Interviewer: The target is the YdaS antitoxin of the YdaST toxin-antitoxin system from Novosphingobium: MRMDHQTIITDLGGIRALARKLGHNSHTTVQAWFDRNRIPLDRWEEVLGAAKNEGSALSVSDLLPQELRDAAA

The starting design is a 91-residue minibinder: YEELDYESYPTFEEFRRARNERLKRRSVERLTPLIFDYHVTELGMPDTPENYRRLRRMIFRYEDRMRRKQPYTPAEDEDDPDYRRWRRAQQ

The predicted pose of the binder on its target:
């Protein structure tokens, strides 16, 4: 199921908590993702890793925009 | 983009375009295997090299469109960490 990226960040504890889980020195990178409602593609692996470490069922399918879900068509 | 030579770009706009193109390609290369695995295992896409290449092109076009929707203005150069480095390299 596709989720809004702002919702994903909130579900992982919010901007600052996610930044700490990712090992970032500050919250500003995750803040930018939240403000734009878009986690860049090259950051998906680290977000999925952080989610797995806390027992979240978050998967790549939750991050996919609908356009990329329909790719097989 | 860390491998880009600042001196090779007479304007920062040229550097920024090359950097953004490289970041786009890296994003696609890193994520295509994960997204392909999802399509094969959950959406029934046949596991073929042709489908992998087709999906990679679709991801590339998607990321390209998303990066173009975030327009850049020259006033933002002062906030860009590469701008100061690029300026110094022009001396």
């Amino acid at each position: 199921m596709r989720m809004d990226h702002q919702t994903i960040i909130t579900d992982l504890g919010g901007i600052r908590a996610l930044a700490r889980k990712l090992g970032h020195n500050s919250h500003t990178t995750v803040q930018a993702w939240f403000d734009r409602n878009r986690i860049p593609l090259d950051r998906w692996e680290e977000v999925l890793g952080a989610a797995k470490n806390e027992g979240s069922a978050l998967s790549v399918s939750d991050l996919l925009p609908q356009e990329l879900r329909d790719a097989a068509a | 983009y860390e491998e880009l030579d600042y001196e090779s770009y007479p304007t920062f706009e040229e550097f920024r375009r090359a950097r953004n193109e490289r970041l786009k390609r890296r994003s696609v290369e890193r994520l295509t295997p994960l997204i392909f695995d999802y399509h094969v295992t959950e959406l029934g896409m046949p596991d073929t090299p042709e489908n992998y290449r087709r999906l990679r092109r679709m991801i590339f076009r998607y990321e390209d469109r998303m990066r173009r929707k975030q327009p850049y203005t020259p006033a933002e150069d002062e906030d860009d960490p590469d701008y100061r480095r690029w300026r110094r390299a022009q001396q």

Where do they meet?

Designer: Binder helices 2 and 3 cover a nonpolar surface that includes target Leu41, Trp44, Val60, Leu64 and Leu68, bordered by charged residues such as Arg38, Asp42 and Glu45. All structures and binding outcomes here are computed, not measured.

Interviewer: How would you classify the binder edits p.His39Leu + p.Ile59Thr: enhancing, neutral or detrimental?

Designer: Enhancing, as predicted, so this becomes the running best. In helix 2, His39 hydrogen-bonds to the backbone of target Leu68 and touches Ala71; leucine instead lies against target Arg69 and Ala72, which may suit a nonpolar side chain. In helix 3, Thr59 keeps isoleucine's contact with target Leu68. Neither edit can be credited alone.

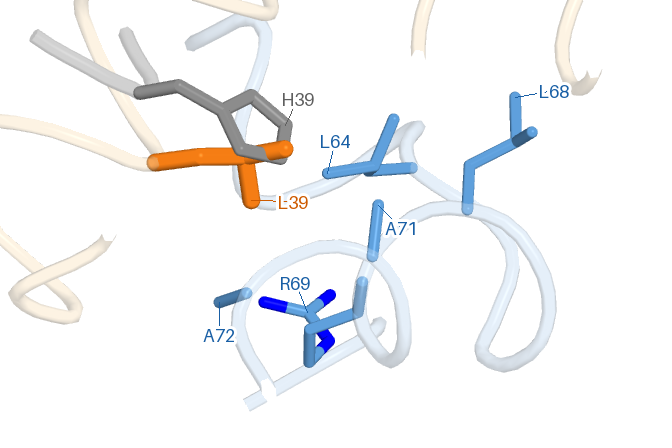
The p.His39Leu edit beside target Leu68, Arg69, Ala71 and Ala72, with the old side chain gray, the new one orange and target residues blue. Dashes in these pictures mark polar contacts in a single prediction; the text counts only contacts that most of the models share.

Interviewer: Is p.Tyr38Val + p.Arg67Ile a good or bad idea?

Designer: Neither, really. Predicted binding holds steady, and the running best stays. In helix 2, Val38 gives up tyrosine's contact with target Leu64 and hydrogen bond to Arg69, while Ile67 in helix 3 loses a salt bridge to target Asp42. New contacts may compensate, including Val38 with target Val60 and binder Glu42 with target Ser61.

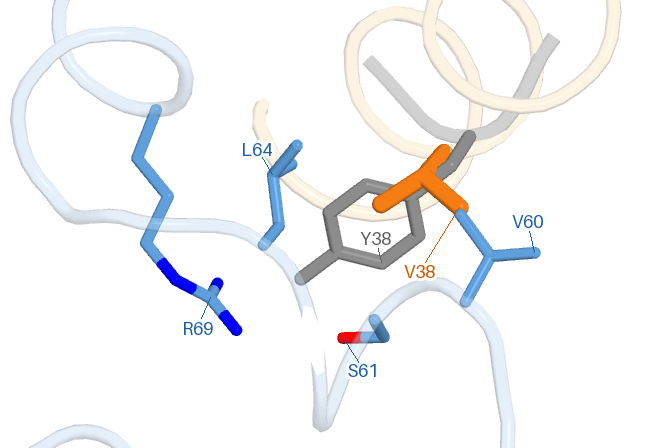
The p.Tyr38Val edit near target Val60, Ser61, Leu64 and Arg69.

Interviewer: Will the p.Leu23Tyr + p.Leu39Val + p.Gln70Leu variant bind worse?

Designer: Yes, far worse in the prediction. The shorter Val39 keeps target Ala72 but no longer reaches Arg69. In the binder's loops, position 70 loses target Arg36 and position 23 its faint touch on target Asp42. The losses may add up.

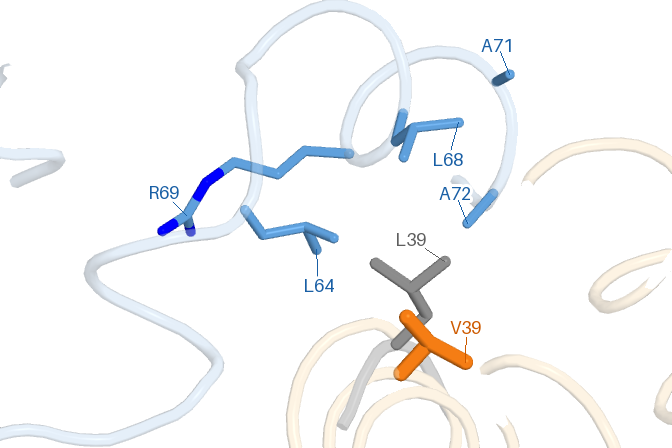
The p.Leu39Val edit near target Arg69 and Ala72.

Interviewer: Is it correct that p.Phe60Arg + p.Gln70Tyr outperforms the running best?

Designer: Correct, by a wide predicted margin, and both edits carry forward. Tyr70 rests against target Arg36 as glutamine does, perhaps offering a broader face. Position 60, in helix 3, has no lasting target contact either way. Elsewhere, binder Ile35, Tyr62 and Arg67 gain target Val60, Leu41 and Pro40 respectively, so the benefit may be indirect.

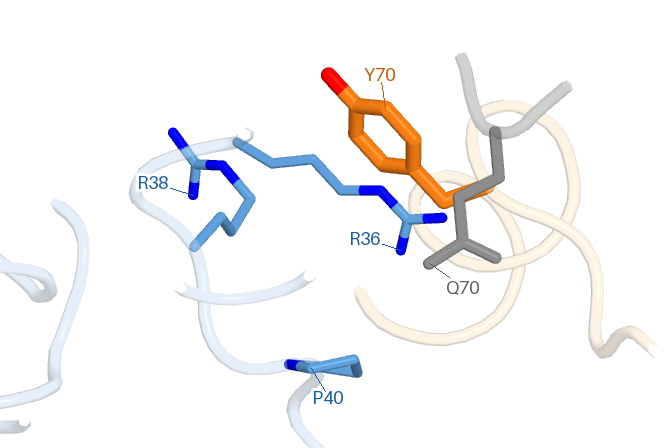
The p.Gln70Tyr edit near target Arg36, Arg38 and Pro40.

Interviewer: Does p.Ile35Val + p.Leu39Lys + p.Tyr70Phe compromise recognition?

Designer: Yes, predicted recognition suffers badly, and the binder shifts position. In helix 2, Val35 leaves target Val60 and Leu64 for Leu68, and Lys39 trades nonpolar contacts for hydrogen bonds to the backbone of target Arg69 and Ala71. Phe70 keeps target Arg36 and adds Arg38. Disturbed packing along helix 2 is a plausible cause.

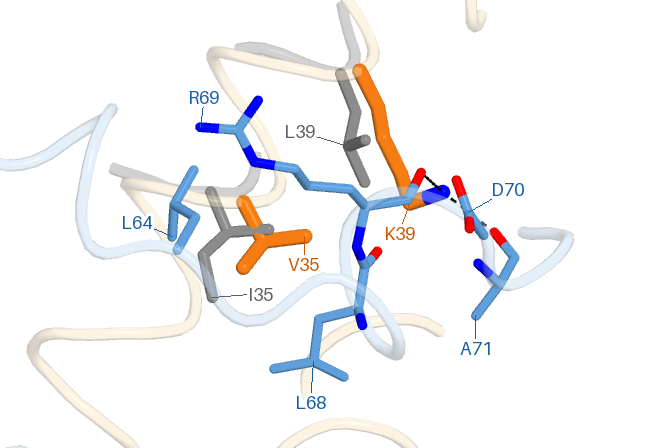
The p.Leu39Lys and p.Ile35Val edits near target Leu64, Leu68, Arg69 and Ala71, with the old binder laid onto the new pose.

Interviewer: How does p.Leu31Glu + p.Tyr83Gln look?

Designer: Very poor; modelled binding deteriorates sharply. Leu31, in helix 2, nestles against target Leu41 and Trp44. Glutamate loses the tryptophan and brings negative charge close to target Glu45, which probably repels it. Gln83, in helix 5, loses only a glancing contact with target Asn25.

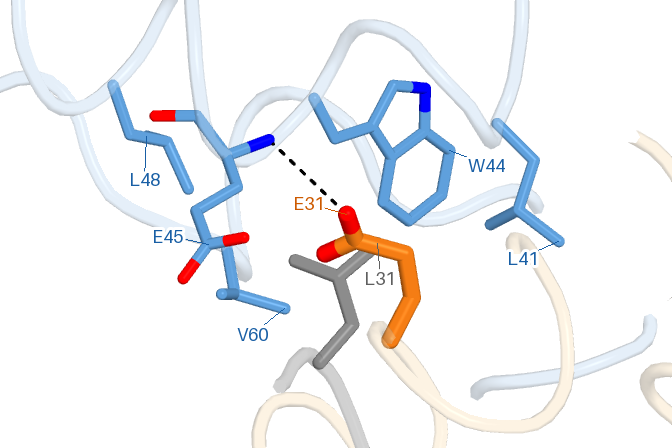
The p.Leu31Glu edit near target Leu41, Trp44 and Glu45.

Interviewer: How would you classify p.Ser27Thr + p.Thr59Met?

Designer: Detrimental, the prediction says. Thr27, in helix 2, keeps serine's contacts with target Leu41 and Asp42. Thr59 now sits against target Leu41, and methionine adds Leu68. But binder Leu31, Leu34 and Leu39 lose target Leu41, Val60 and Ala72 respectively, suggesting that the extra bulk unseats helix 2.

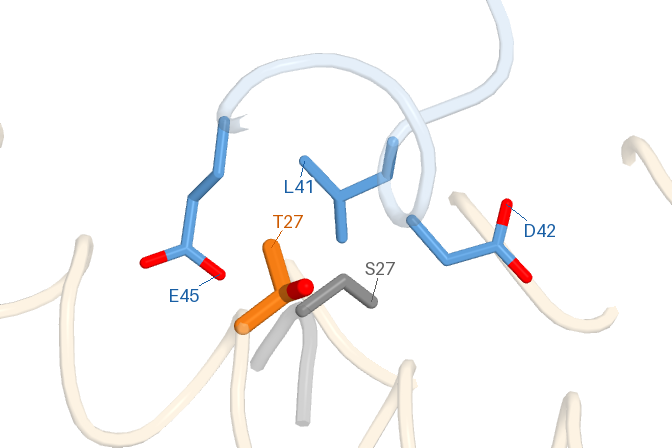
The p.Ser27Thr edit near target Leu41, Asp42 and Glu45.

Interviewer: Good idea or bad: p.Ile35Met + p.Asp80Tyr?

Designer: Bad idea; expected binding drops. Met35 keeps target Leu64 but loses Val60, perhaps fitting less well than branched isoleucine. In a binder loop, Tyr80 replaces a salt bridge to target Arg43 with packing there and hydrogen bonds to Asp42 and Arg43. Either edit could be responsible.

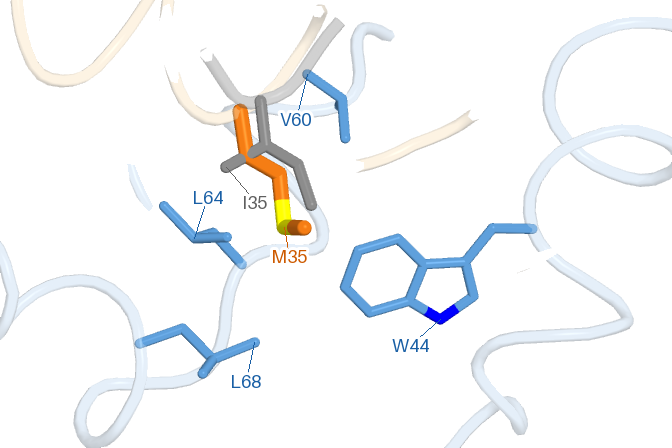
The p.Ile35Met edit near target Val60 and Leu64.

Interviewer: Is the p.Ala75Asn + p.Glu76Arg variant going to bind worse?

Designer: Yes, it is predicted to be much worse. Both lie in helix 4. Glu76 touches target Thr29 and forms a salt bridge with Arg43; arginine does neither, and its reversed charge is the likely problem. Asn75 loses only alanine's slight touch on target Thr29.

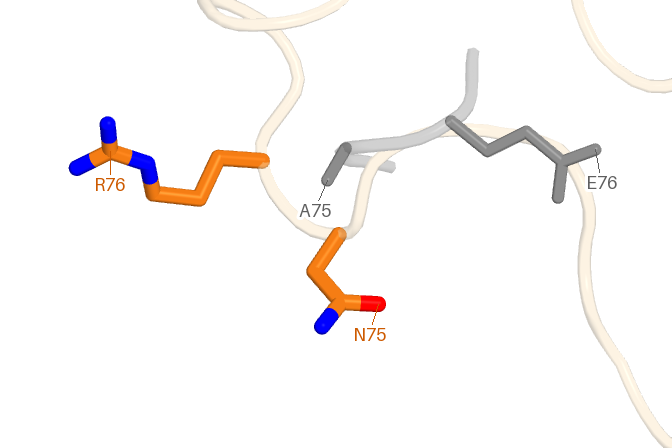
The p.Glu76Arg and p.Ala75Asn edits, with the old binder laid onto the new pose and no target residue close enough to draw.

Interviewer: Would it be correct to say p.Met66Phe + p.Glu76Gln + p.Pro81Leu beats the running best?

Designer: Incorrect; it falls far short in the prediction. Phe66, in helix 3, keeps target Arg38 and Pro40 and adds Arg36, but Leu81, in a loop, loses target Gly23. Neutral Gln76 loses the salt bridge to target Arg43, again suggesting that the negative charge matters, though the edits aren't separated.

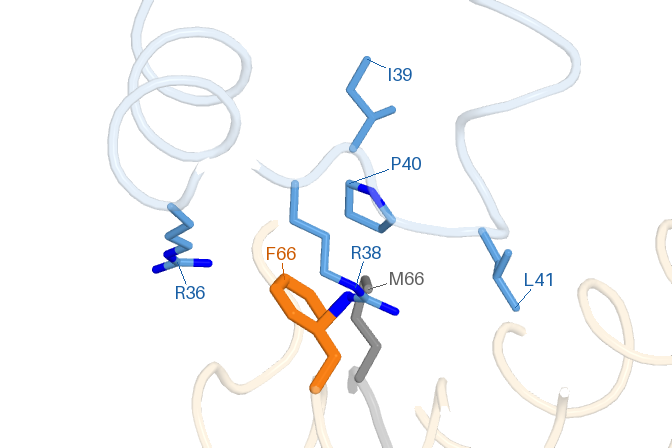
The p.Met66Phe edit near target Arg36, Arg38 and Pro40.

Interviewer: Is recognition compromised by p.Ser27Val + p.Tyr38Arg + p.Tyr72Phe?

Designer: Yes, severely, as modelled. Val27 loses target Leu41 and Asp42. Arg38 on the binder only grazes the target around Ser61, losing Leu64 and Arg69. Loop residue Phe72 lacks the hydroxyl that bonds to target Asp42. Since the Val38 variant holds steady, losing that tyrosine probably isn't the whole explanation.

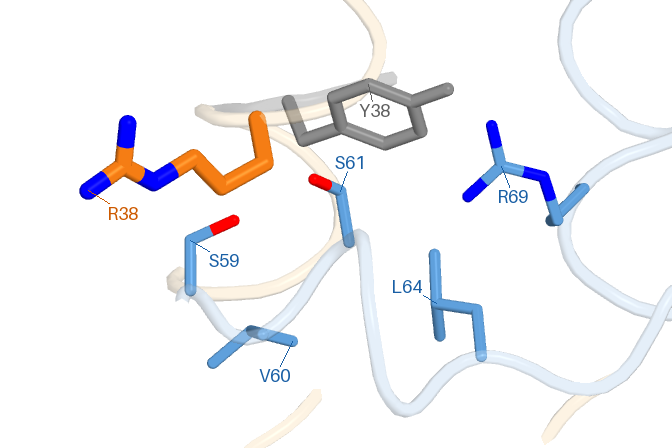
The p.Tyr38Arg edit near target Ser59, Val60, Ser61 and Arg69.

Interviewer: How does p.Leu31Met + p.Tyr62Arg look for binding?

Designer: Unremarkable, with predicted binding about the same, so neither is kept. Met31 stays nonpolar and retains target Leu41 and Trp44. In helix 3, Arg62 keeps target Pro65 and Leu68 but loses Leu41 and the hydrogen bond to Arg38. Its new salt bridge to target Glu67 may offset those losses and the like charge of target Arg38.

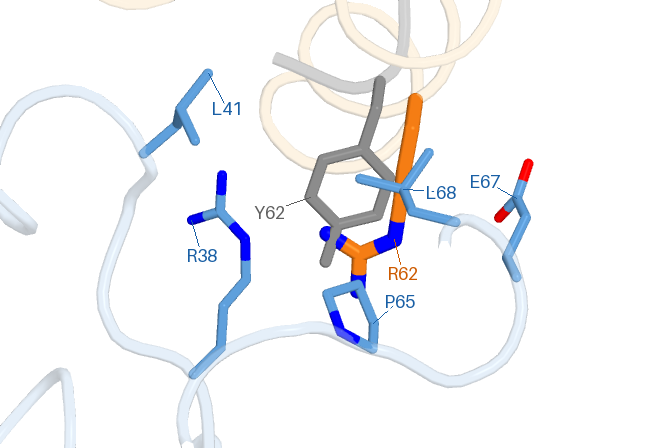
The p.Tyr62Arg edit near target Arg38, Leu41, Pro65, Glu67 and Leu68.

Interviewer: Enhancing, neutral or detrimental: p.Phe12Leu + p.Ser27Met + p.Thr59Arg?

Designer: Strongly detrimental in the prediction. Position 12, in helix 1, stays off the interface. Met27 still meets target Leu41 and Asp42, and Arg59 still meets Leu41, while binder Glu63 and Tyr72 lose packing in that area. Crowding is possible, but the contacts don't explain so large a drop.

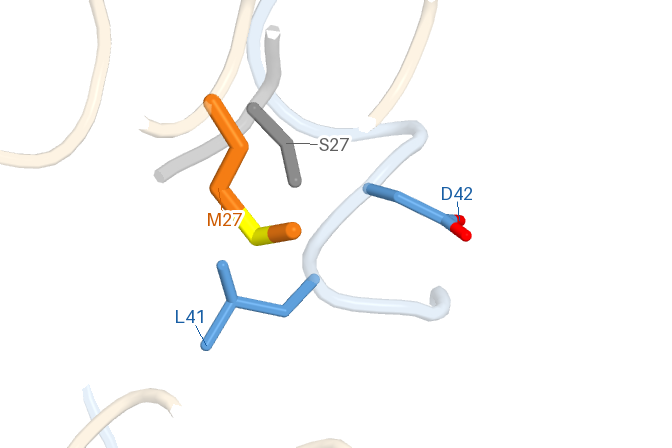
The p.Ser27Met edit beside target Leu41 and Asp42.

Interviewer: Is p.Leu34Phe + p.Arg54His + p.Asp79Lys a good idea?

Designer: A bad one; predicted binding plunges and the pose moves. Asp79, in helix 4, hydrogen-bonds with target Asn25, Ser26 and Thr29; lysine loses that whole network, probably a major cost. His54, in helix 3, loses arginine's hydrogen bond to the backbone of target Ala71. Phe34, in helix 2, keeps target Val60 and adds Leu48.

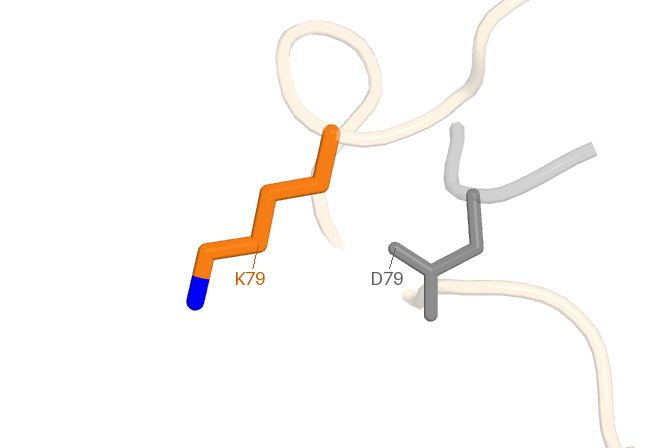
The p.Asp79Lys edit, with the old binder laid onto the new pose and no target residue near enough to show.

Interviewer: Will p.Leu23Pro + p.Arg54Lys + p.Tyr70Met bind worse?

Designer: No, it is expected to bind better, and it becomes the running best. Met70 keeps target Arg36 and adds Pro40, a natural partner for a flexible nonpolar chain. Lys54 preserves the backbone hydrogen bond to target Ala71. Pro23 drops faint contacts with target Asp42 and Arg43 but might stiffen its loop. The credit can't be divided.

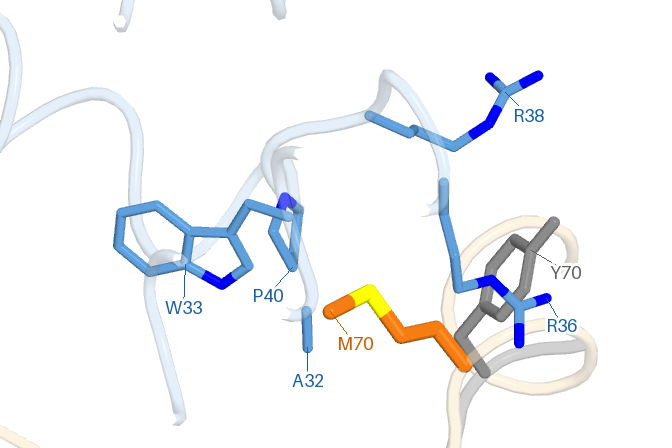
The p.Tyr70Met edit near target Arg36, Arg38 and Pro40.

Interviewer: Is it correct that p.Ile35Tyr + p.Met70Tyr outperforms it?

Designer: Incorrect; it is predicted to underperform badly. Tyr70 trades target Pro40 for Arg38. Tyr35 retains target Val60 and Leu64, while binder Tyr62 loses target Leu41. Tyr70 features in an earlier running best, so I suspect the bulky ring at 35, though the contacts don't settle it.

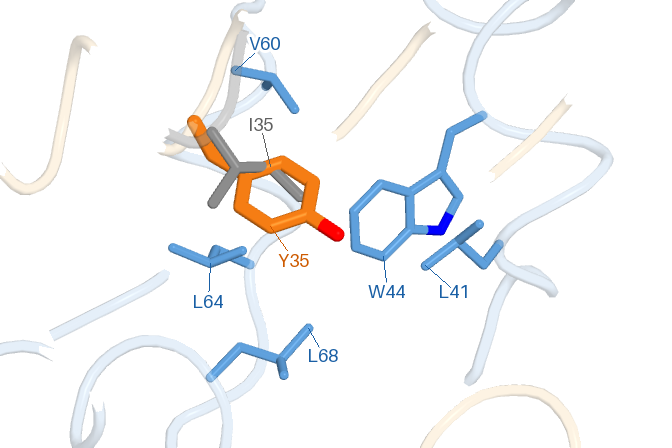
The p.Ile35Tyr edit near target Leu41, Val60 and Leu64.

Interviewer: Does p.Met45Val + p.Glu63Asn compromise recognition?

Designer: Yes, greatly, in the prediction. Loop residue Val45 keeps target Ala72 but loses Ala71, and binder Leu43 loses target Ala72. In helix 3, Asn63 removes a like charge beside target Asp42 and adds hydrogen bonds to Leu41 and Asp42. That looks favorable, so the cost may lie at the alanines, or in binder Ser27 and Tyr72 losing contacts with target Asp42.

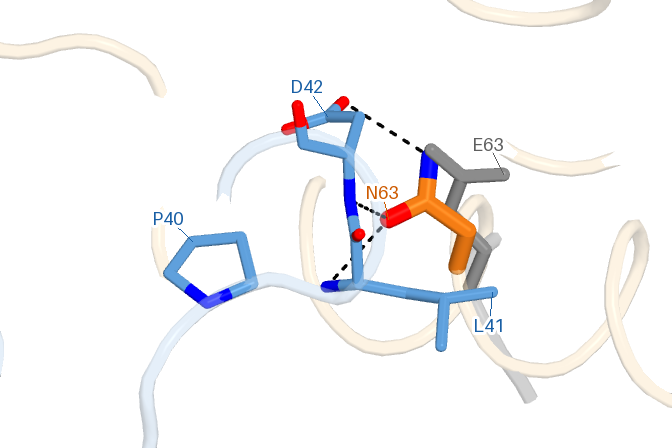
The p.Glu63Asn edit beside target Pro40, Leu41 and Asp42.

Interviewer: How does p.Lys54Glu + p.Asp80Tyr look?

Designer: Poor; computed binding falls steeply. Glutamate cannot donate lysine's hydrogen bond to the backbone of target Ala71, and binder Met45 loses that alanine too. Asp80 only brushes target Arg43 here, whereas tyrosine contacts His24 and hydrogen-bonds to Arg43 and Glu46. Still, both Tyr80 variants fare worse, so it may share the blame.

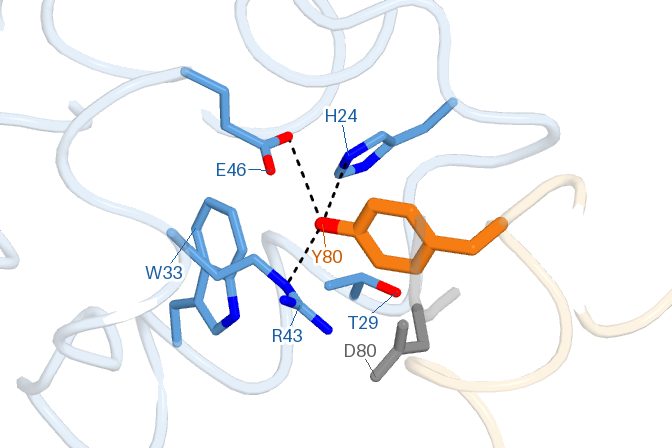
The p.Asp80Tyr edit near target His24, Arg43 and Glu46, with the old binder laid onto the new pose.

Interviewer: Which design is best overall?

Designer: The one carrying p.Leu23Pro + p.His39Leu + p.Arg54Lys + p.Ile59Thr + p.Phe60Arg + p.Gln70Met relative to the start. It is predicted to bind far better, with a confidently modelled interface: YEELDYESYPTFEEFRRARNERPKRRSVERLTPLIFDYLVTELGMPDTPENYRKLRRMTRRYEDRMRRKMPYTPAEDEDDPDYRRWRRAQQ

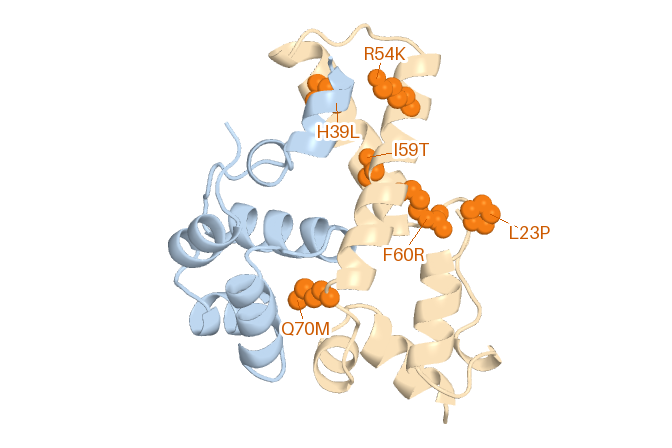
The final complex, with the target pale blue, the binder pale orange and side chains that differ from the start as orange spheres.

Interviewer: What does this target want from a binder?

Designer: The predictions favor well-fitted nonpolar side chains at the center: leucine or perhaps methionine at binder position 31 against target Leu41 and Trp44, and isoleucine at 35 against target Val60 and Leu64. They favor Leu39 and Met45 by target Ala72, Met70 by target Arg36 and Pro40, and small residues at 27 and 59 beside target Leu41 and Asp42.

Around the edge, they favor a long hydrogen-bond donor at binder position 54 for the backbone of target Ala71, Glu76 for target Arg43, and Asp79 for the target's Asn25 to Thr29 stretch. Binder positions 38 and 62 appear more forgiving.

They disfavor negative charge at binder positions 31 and 54, positive charge at 76 and 79, resizing 35, and bulk at 27 or 80. Because every variant combines edits, these preferences remain inferences, and extra contacts at an edited residue often accompany weaker predicted binding overall.